Target, the flagellar basal-body rod protein FlgC from the PVC group: MSENGVFPMLGISASALEAQAHKMRVIASNIANANTTKDANGEVFRRREVLFVEQLQRQIGGQRSGQPTVNGVRVDRTIEDESSLQRAYRPGHPEADTEGYVTLPNVNPMEEMVDMMIANRSYEANIAAMKSAKSMIAKALEIGK

Starting design, a 73-residue minibinder: DMTYSEKLEKQIKKNKKALKKLKEEGDEEKAKAVKRGLNQLKIMKMFADNGYSKELVEKAYEKYKELDPDSPV

Computed backbone of the complex, before any changes:
Amino acid sequence: MSENGVFPMLGISASALEAQAHKMRVIASNIANANTTKDANGEVFRRREVLFVEQLQRQIGGQRSGQPTVNGVRVDRTIEDESSLQRAYRPGHPEADTEGYVTLPNVNPMEEMVDMMIANRSYEANIAAMKSAKSMIAKALEIGK
Amino acid sequence: DMTYSEKLEKQIKKNKKALKKLKEEGDEEKAKAVKRGLNQLKIMKMFADNGYSKELVEKAYEKYKELDPDSPV
Repeated sequence: MSENGVFPMLGISASALEAQAHKMRVIASNIANANTTKDANGEVFRRREVLFVEQLQRQIGGQRSGQPTVNGVRVDRTIEDESSLQRAYRPGHPEADTEGYVTLPNVNPMEEMVDMMIANRSYEANIAAMKSAKSMIAKALEIGK
Repeated sequence: DMTYSEKLEKQIKKNKKALKKLKEEGDEEKAKAVKRGLNQLKIMKMFADNGYSKELVEKAYEKYKELDPDSPV
């Protein structure tokens, strides 16, 4: 067990994994609902996004200056994207208004795909960091594994 | 005659075999690169299975590569 160099790194990697996994689930939901003109509440689906916050270290002895020590990130909450909904002329659509327009979600499938690829890349990088940290811990312990 | 999703699945299977062989050979750096490519192929297949065209999926992938030039895939 390496005392000071491994534990903080492992904590940061674990919280980053949780954050990216949640982000990927939210992105998948946006994609699945890209054409949902009427949800369970009767409203047009709105894109959701994940807010991250820094997870500040709260050590009594370490919090003397006004400068917090970053100890990872976590998901703060999932919020609705307030950008404008789209309108499309589709007069035969069941949800079309009297002028023939349908209000559509503010989901751009290409942007969601890119965000998913980025989130997955970050997820894989953090898995690699966790494996390296585990290997260092195993070597430090030298106990019958 | 093969759909885009089927072509992606075939490539996924090829990359899984390559990854297993590289791990057995101890080539960790190449194994990491193949695993990253494998994971991106799985994401692309998910989009294809949800009805998105090859053109859109590949355009998104090219945009992703522009935003992360250090990506091995």

All structures and binding outcomes described here were predicted by computation, and none was measured.

## Trial 1

Benchmarked against the starting design, which served as the first template, the variant with L22->F, F47->W and Y52->F ranked far lower for predicted binding. In the template, F47 (helix 2) and Y52 (a loop) both lay against target I31 and M113, with Y52 also reaching P109, whereas L22 (helix 1) made no lasting target contact. The variant could not be placed reliably, and the loss could not be assigned to any one change.

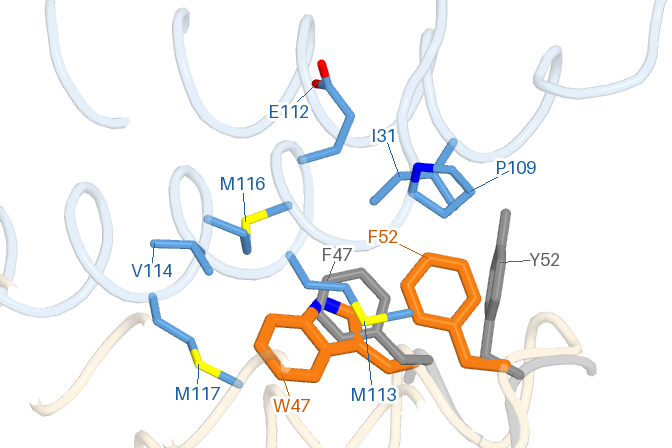
F47->W and Y52->F overlaid on the template pose near target I31, P109 and M113, with old side chains gray, new ones orange and target residues blue. Throughout, dashed lines are the polar contacts of just the one model drawn; a bond that most other predictions lack is treated as absent in the text.

## Trial 2

Under N50->M, predicted binding was far worse. N50, in binder helix 2, had no persistent contact with the target, yet replacing its amide with a longer, nonpolar side chain left no dependable model of the complex. The contacts did not explain this result.

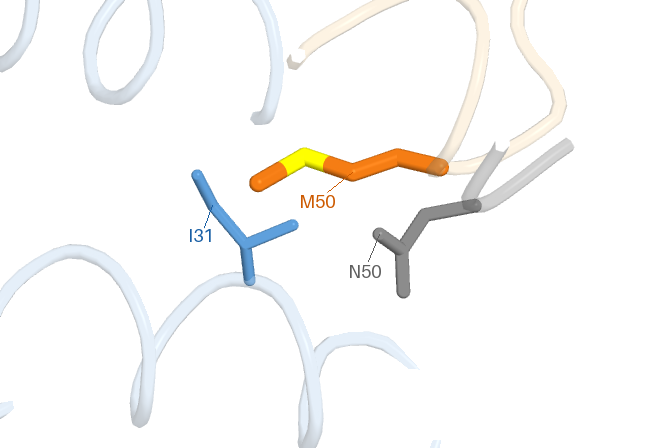
N50->M overlaid on the template pose near target I31.

## Trial 3

N39->K amounted to a large downgrade in predicted binding. N39, in helix 2, had rested against target E124 and hydrogen-bonded to it. Although lysine can pair with glutamate, no convincing binding mode emerged, suggesting that the site suited a short, neutral amide better than a long cation.

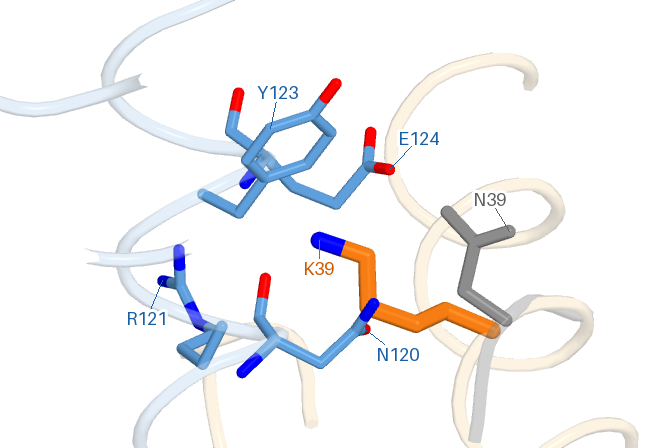
N39->K overlaid on the template pose near target N120, R121 and E124.

## Trial 4

Introducing D70->T lowered predicted binding. D70, in a loop near the binder's C-terminus, had only grazed target R121, and the variant's position on the target was uncertain. A negative charge near this arginine may have helped even without close contact.

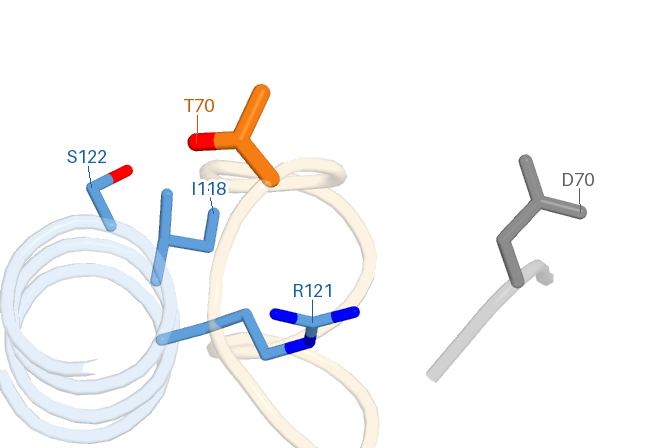
D70->T overlaid on the template pose near target I118 and R121.

## Trial 5

Relative to the template, the A60->E variant ranked far lower for predicted binding. The methyl group of A60, in helix 3, had sat against target M113. No reliable complex was obtained with glutamate, which was probably too large for this close, nonpolar contact and would also have been costly to bury.

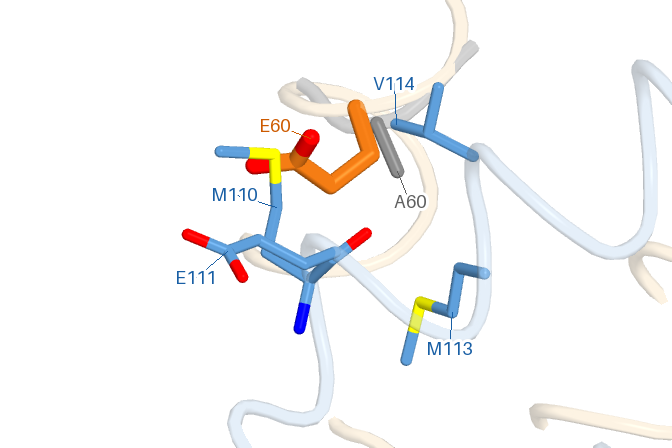
A60->E overlaid on the template pose near target M110, M113 and V114.

## Trial 6

Under R36->L, predicted binding was better, and the variant became the template. R36, in helix 2, had pressed against target R121, bringing two positive charges together. Leucine kept the contact without the charge, so the gain plausibly came from relieving repulsion with a side chain that still fitted. Elsewhere, binder N39 lost its packing against target E124, as did binder Y64 against target R121.

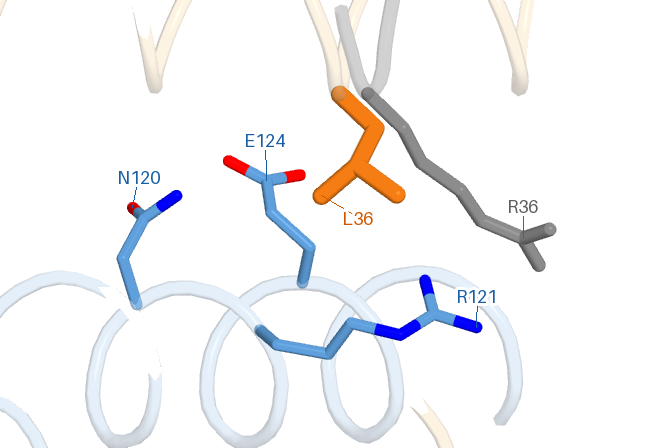
R36->L beside target N120, R121 and E124.

## Trial 7

I43->K represented a severe downgrade in predicted binding. I43, in helix 2, had nestled among target M116, M117 and N120. The variant had no well-defined binding mode, consistent with the cost of putting a charged amine into a largely hydrophobic part of the interface.

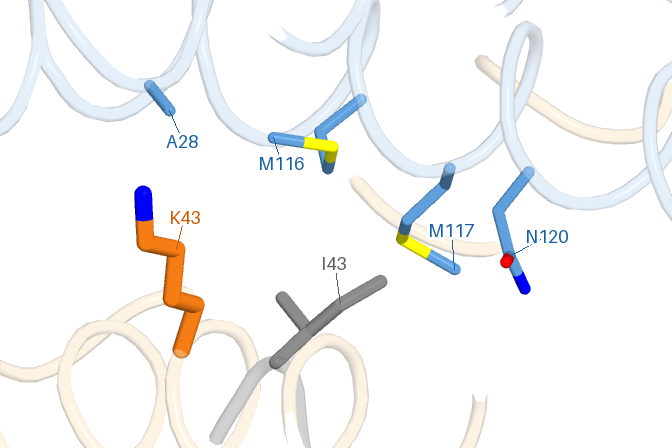
I43->K beside target M116, M117 and N120.

## Trial 8

Introducing K59->W sharply lowered predicted binding. K59, in helix 3, had leaned on target M110, presumably through its aliphatic stem. Tryptophan offered more nonpolar surface but gave no trustworthy complex, perhaps because its rigid ring could not adapt as the flexible lysine had.

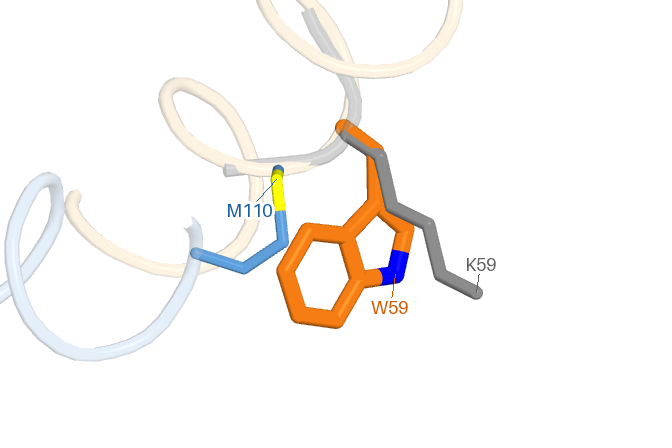
K59->W beside target M110.

## Trial 9

Compared with the template, the variant combining G37->A, F47->S and Y52->E ranked far lower for predicted binding. G37, in helix 2, had made no regular target contact, while F47 and Y52 had covered the nonpolar target patch of I31, P109 and M113. The variant could not be docked with confidence. Exchanging both rings for polar groups was a likely cause, although the changes were not separated.

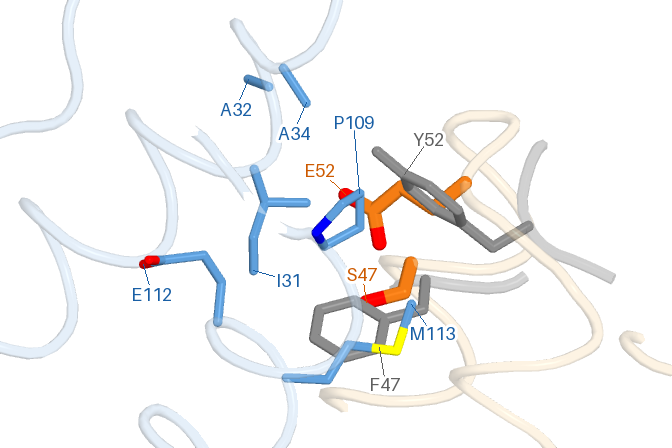
F47->S and Y52->E overlaid on the template pose near target I31, P109 and M113.

## Trial 10

Under A60->L, predicted binding was much worse. Leucine preserved the nonpolar character of the alanine facing target M113, but again no reliable complex resulted. Since glutamate had fared similarly, lack of room was the simplest explanation for both.

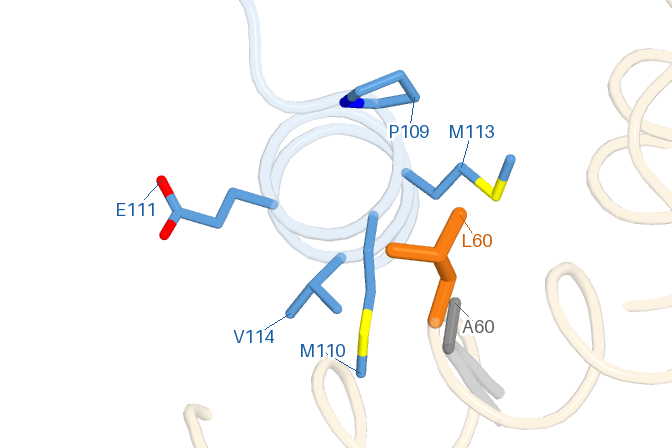
A60->L overlaid on the template pose near target M110, M113 and V114.

## Trial 11

L36->M was predicted to be a major downgrade to binding. L36 had lain against target R121, and with methionine the binder's placement became uncertain. Both residues are uncharged, so removing the original arginine's charge was apparently not sufficient. Leucine's compact, branched shape may also have mattered.

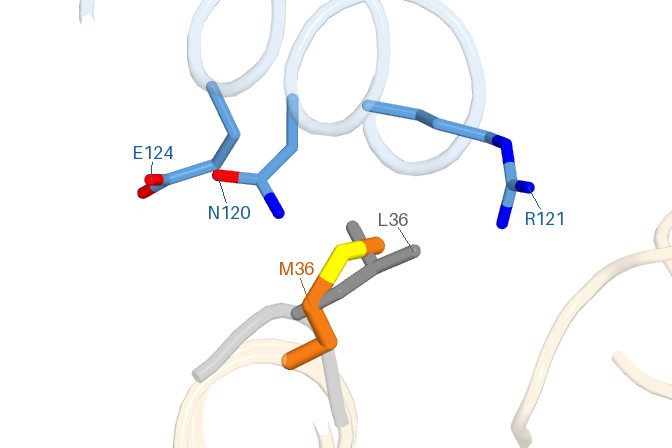
L36->M beside target N120, R121 and E124.

## Trial 12

Introducing L36->F, Y52->W and S71->N together greatly lowered predicted binding. Larger side chains replaced L36, which had met target R121, and Y52, which had met target I31, P109 and M113. The loop residue S71 had no sustained target contact. No dependable complex was found, and crowding at either enlarged position was a possible but unproven cause.

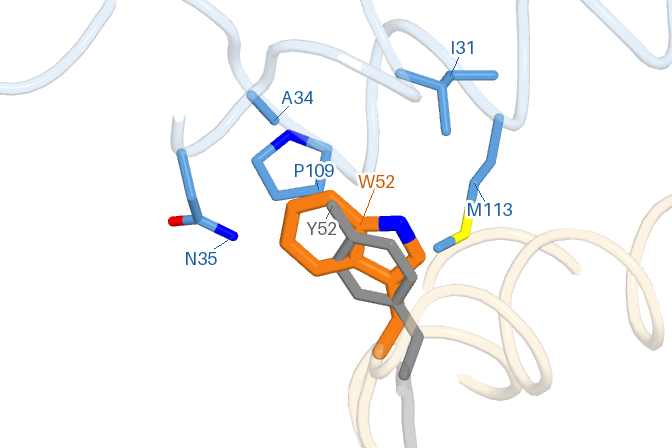
Y52->W beside target I31, A34, P109 and M113.

## Trial 13

Benchmarked against the template, the F47->L variant ranked lower for predicted binding. Leucine still touched target I31 and M113, and binder Y52 gained a hydrogen bond to the backbone of I31, but binder V57 lost contact with M113. The smaller side chain probably filled this hydrophobic site less completely than the phenyl ring.

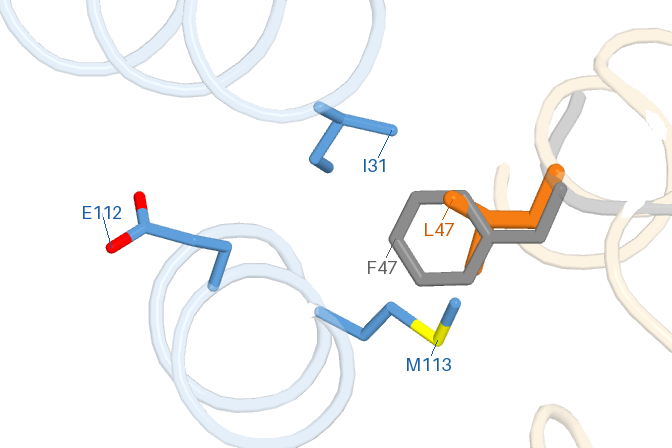
F47->L beside target I31, E112 and M113.

## Trial 14

Under D70->E, predicted binding was essentially unaffected, and the template was retained. Where aspartate had only brushed target R121, the longer glutamate packed against it and formed a salt bridge. Binder K35 also paired with target E124, and binder A60 reached target M110. These additions brought no clear benefit. Together with the threonine result, this suggested that an acidic residue at position 70 mattered more than a direct ion pair.

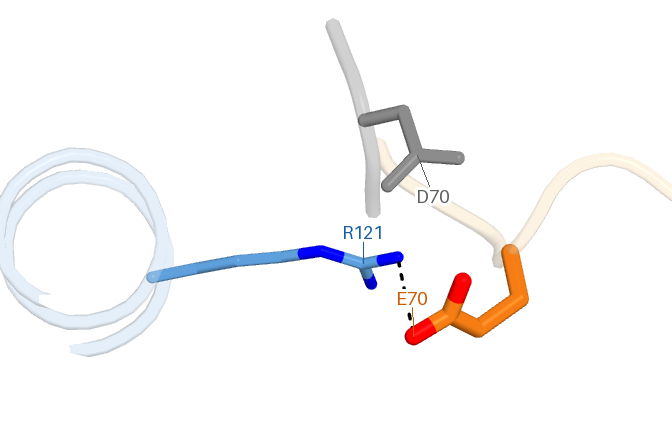
D70->E beside target R121, with the template overlaid on the variant's pose.

## Trial 15

The combination of M44->V, P69->E and V73->N was a downgrade in predicted binding. M44, in helix 2, had made only marginal contact with target M117, and the loop residues P69 and V73 had no consistent target contacts. The variant's binding mode was unresolved. Valine favors helices less than methionine does, but the contacts did not identify a cause.

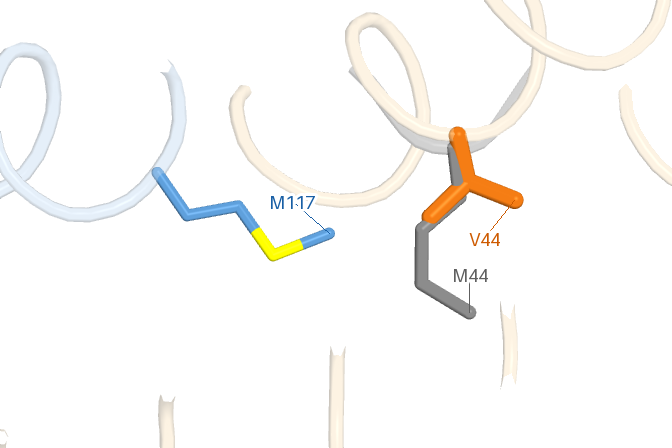
M44->V beside target M117.

## Trial 16

Introducing M46->R lowered predicted binding substantially. M46, in helix 2, had packed against target M116, and the arginine variant could not be positioned reliably. As at binder position 43, a charged group appeared poorly suited to the methionine-rich face of the target.

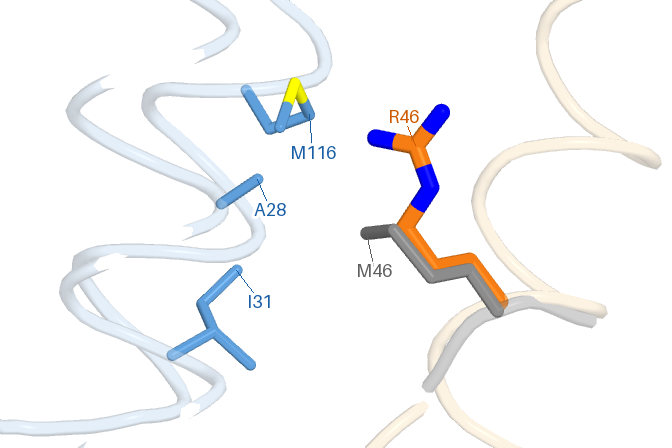
M46->R overlaid on the template pose near target A28, I31 and M116.

## Trial 17

Against the template, the Q40->D variant ranked far higher for predicted binding, and it was carried forward. Q40, in helix 2, had packed on target M117 and hydrogen-bonded to its backbone, whereas aspartate formed a salt bridge with target R121. Binder K35 also paired with target E124, and binder F47 and N50 gained contacts with target E112 and I31, respectively, while binder K63 lost touch with target M110. The new ion pair with R121 was the likeliest source of the gain, since the K35 bridge had also appeared in trial 14 without clear benefit.

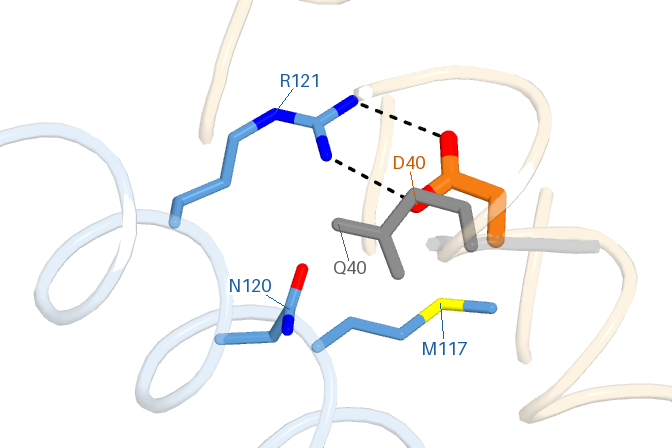
Q40->D beside target M117, N120 and R121.

## Trial 18

Under F47->W, this time alone, predicted binding was far worse. Tryptophan kept the contacts with target I31 and M113 but not with E112. Binder N50 lost target I31, binder N39 shifted its packing from N120 to E124, and binder L56 shifted from P109 to M110. The larger ring seemed to disturb the surrounding fit. With leucine also ranking lower, phenylalanine appeared to be the best-matched size.

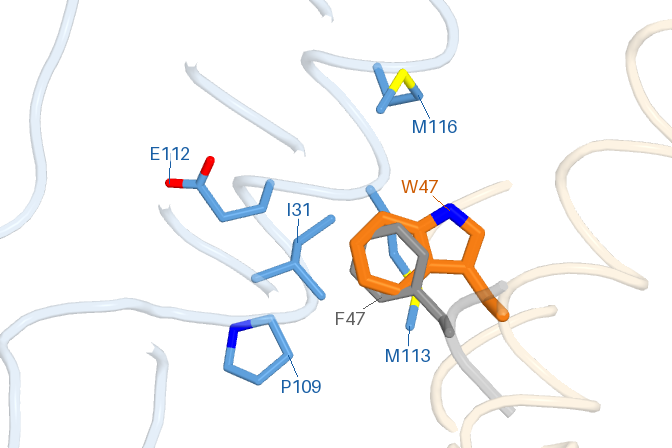
F47->W beside target I31, E112 and M113.

## Trial 19

Together, K32->F, Y52->F and E66->K amounted to an upgrade in predicted binding, and all three were kept. In helix 2, K32 had scarcely reached target A128, whereas F32 lay against target E124. F52 retained the tyrosine's contacts with target I31 and P109 and added A34. Position 66, in helix 3, made no lasting target contact with either side chain, and binder L56 gained a contact with target M110. Broader packing may have explained the gain, but no single change could be credited. Y52->F had also been part of the large predicted loss in trial 1, which F47->W could have accounted for.

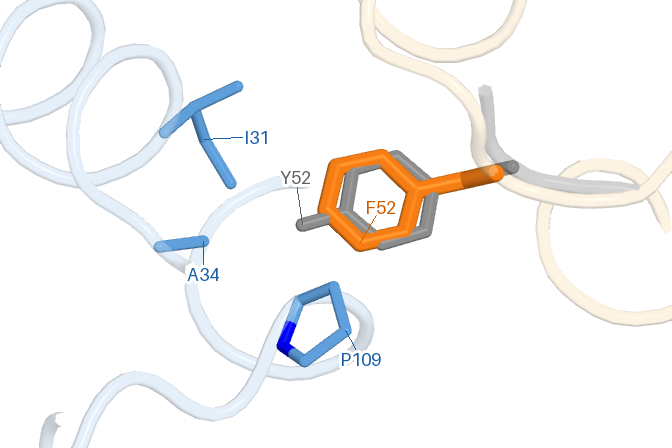
Y52->F beside target I31, A34 and P109.

## Final design and target preferences

The best design carried K32->F, R36->L, Q40->D, Y52->F and E66->K. It ranked far above the starting design for predicted binding, and its interface was modelled with confidence.

Final sequence: DMTYSEKLEKQIKKNKKALKKLKEEGDEEKAFAVKLGLNDLKIMKMFADNGFSKELVEKAYEKYKKLDPDSPV

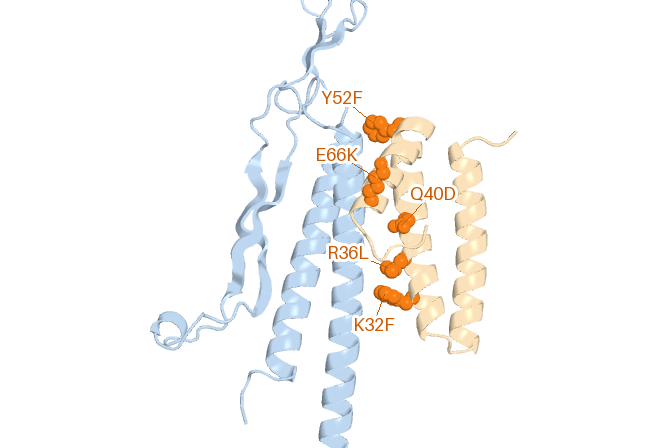
The final complex, with the target pale blue, the binder pale orange and side chains that differ from the start shown as orange spheres.

The predictions favored close-fitting nonpolar side chains over the target's hydrophobic face of I31, P109, M110, M113, M116 and M117. Binder I43 and M46 covered M116, phenylalanine suited position 47 against I31 and M113, and position 60 called for a residue as small as alanine. Position 52 held tyrosine or phenylalanine in every template. L56, V57, Y61 and Y64 extended the packing, but were not varied.

Around target R121, the predictions favored acidic binder residues and a well-fitting neutral one: aspartate at 40, aspartate or glutamate at 70, and leucine at 36. Binder D68 supplied a further salt bridge to R121. Asparagine was preferred to lysine at binder position 39, where it hydrogen-bonded to target N120 and E124, while binder K35 provided the ion pair with E124.

The predictions argued against positive charge at binder positions 36, 39, 43 and 46, added bulk at 47, 59 and 60, leucine at 47, and methionine at 36 or 50. Throughout, size and shape appeared to matter as much as hydrophobicity, and extra contacts alone did not ensure better predicted binding.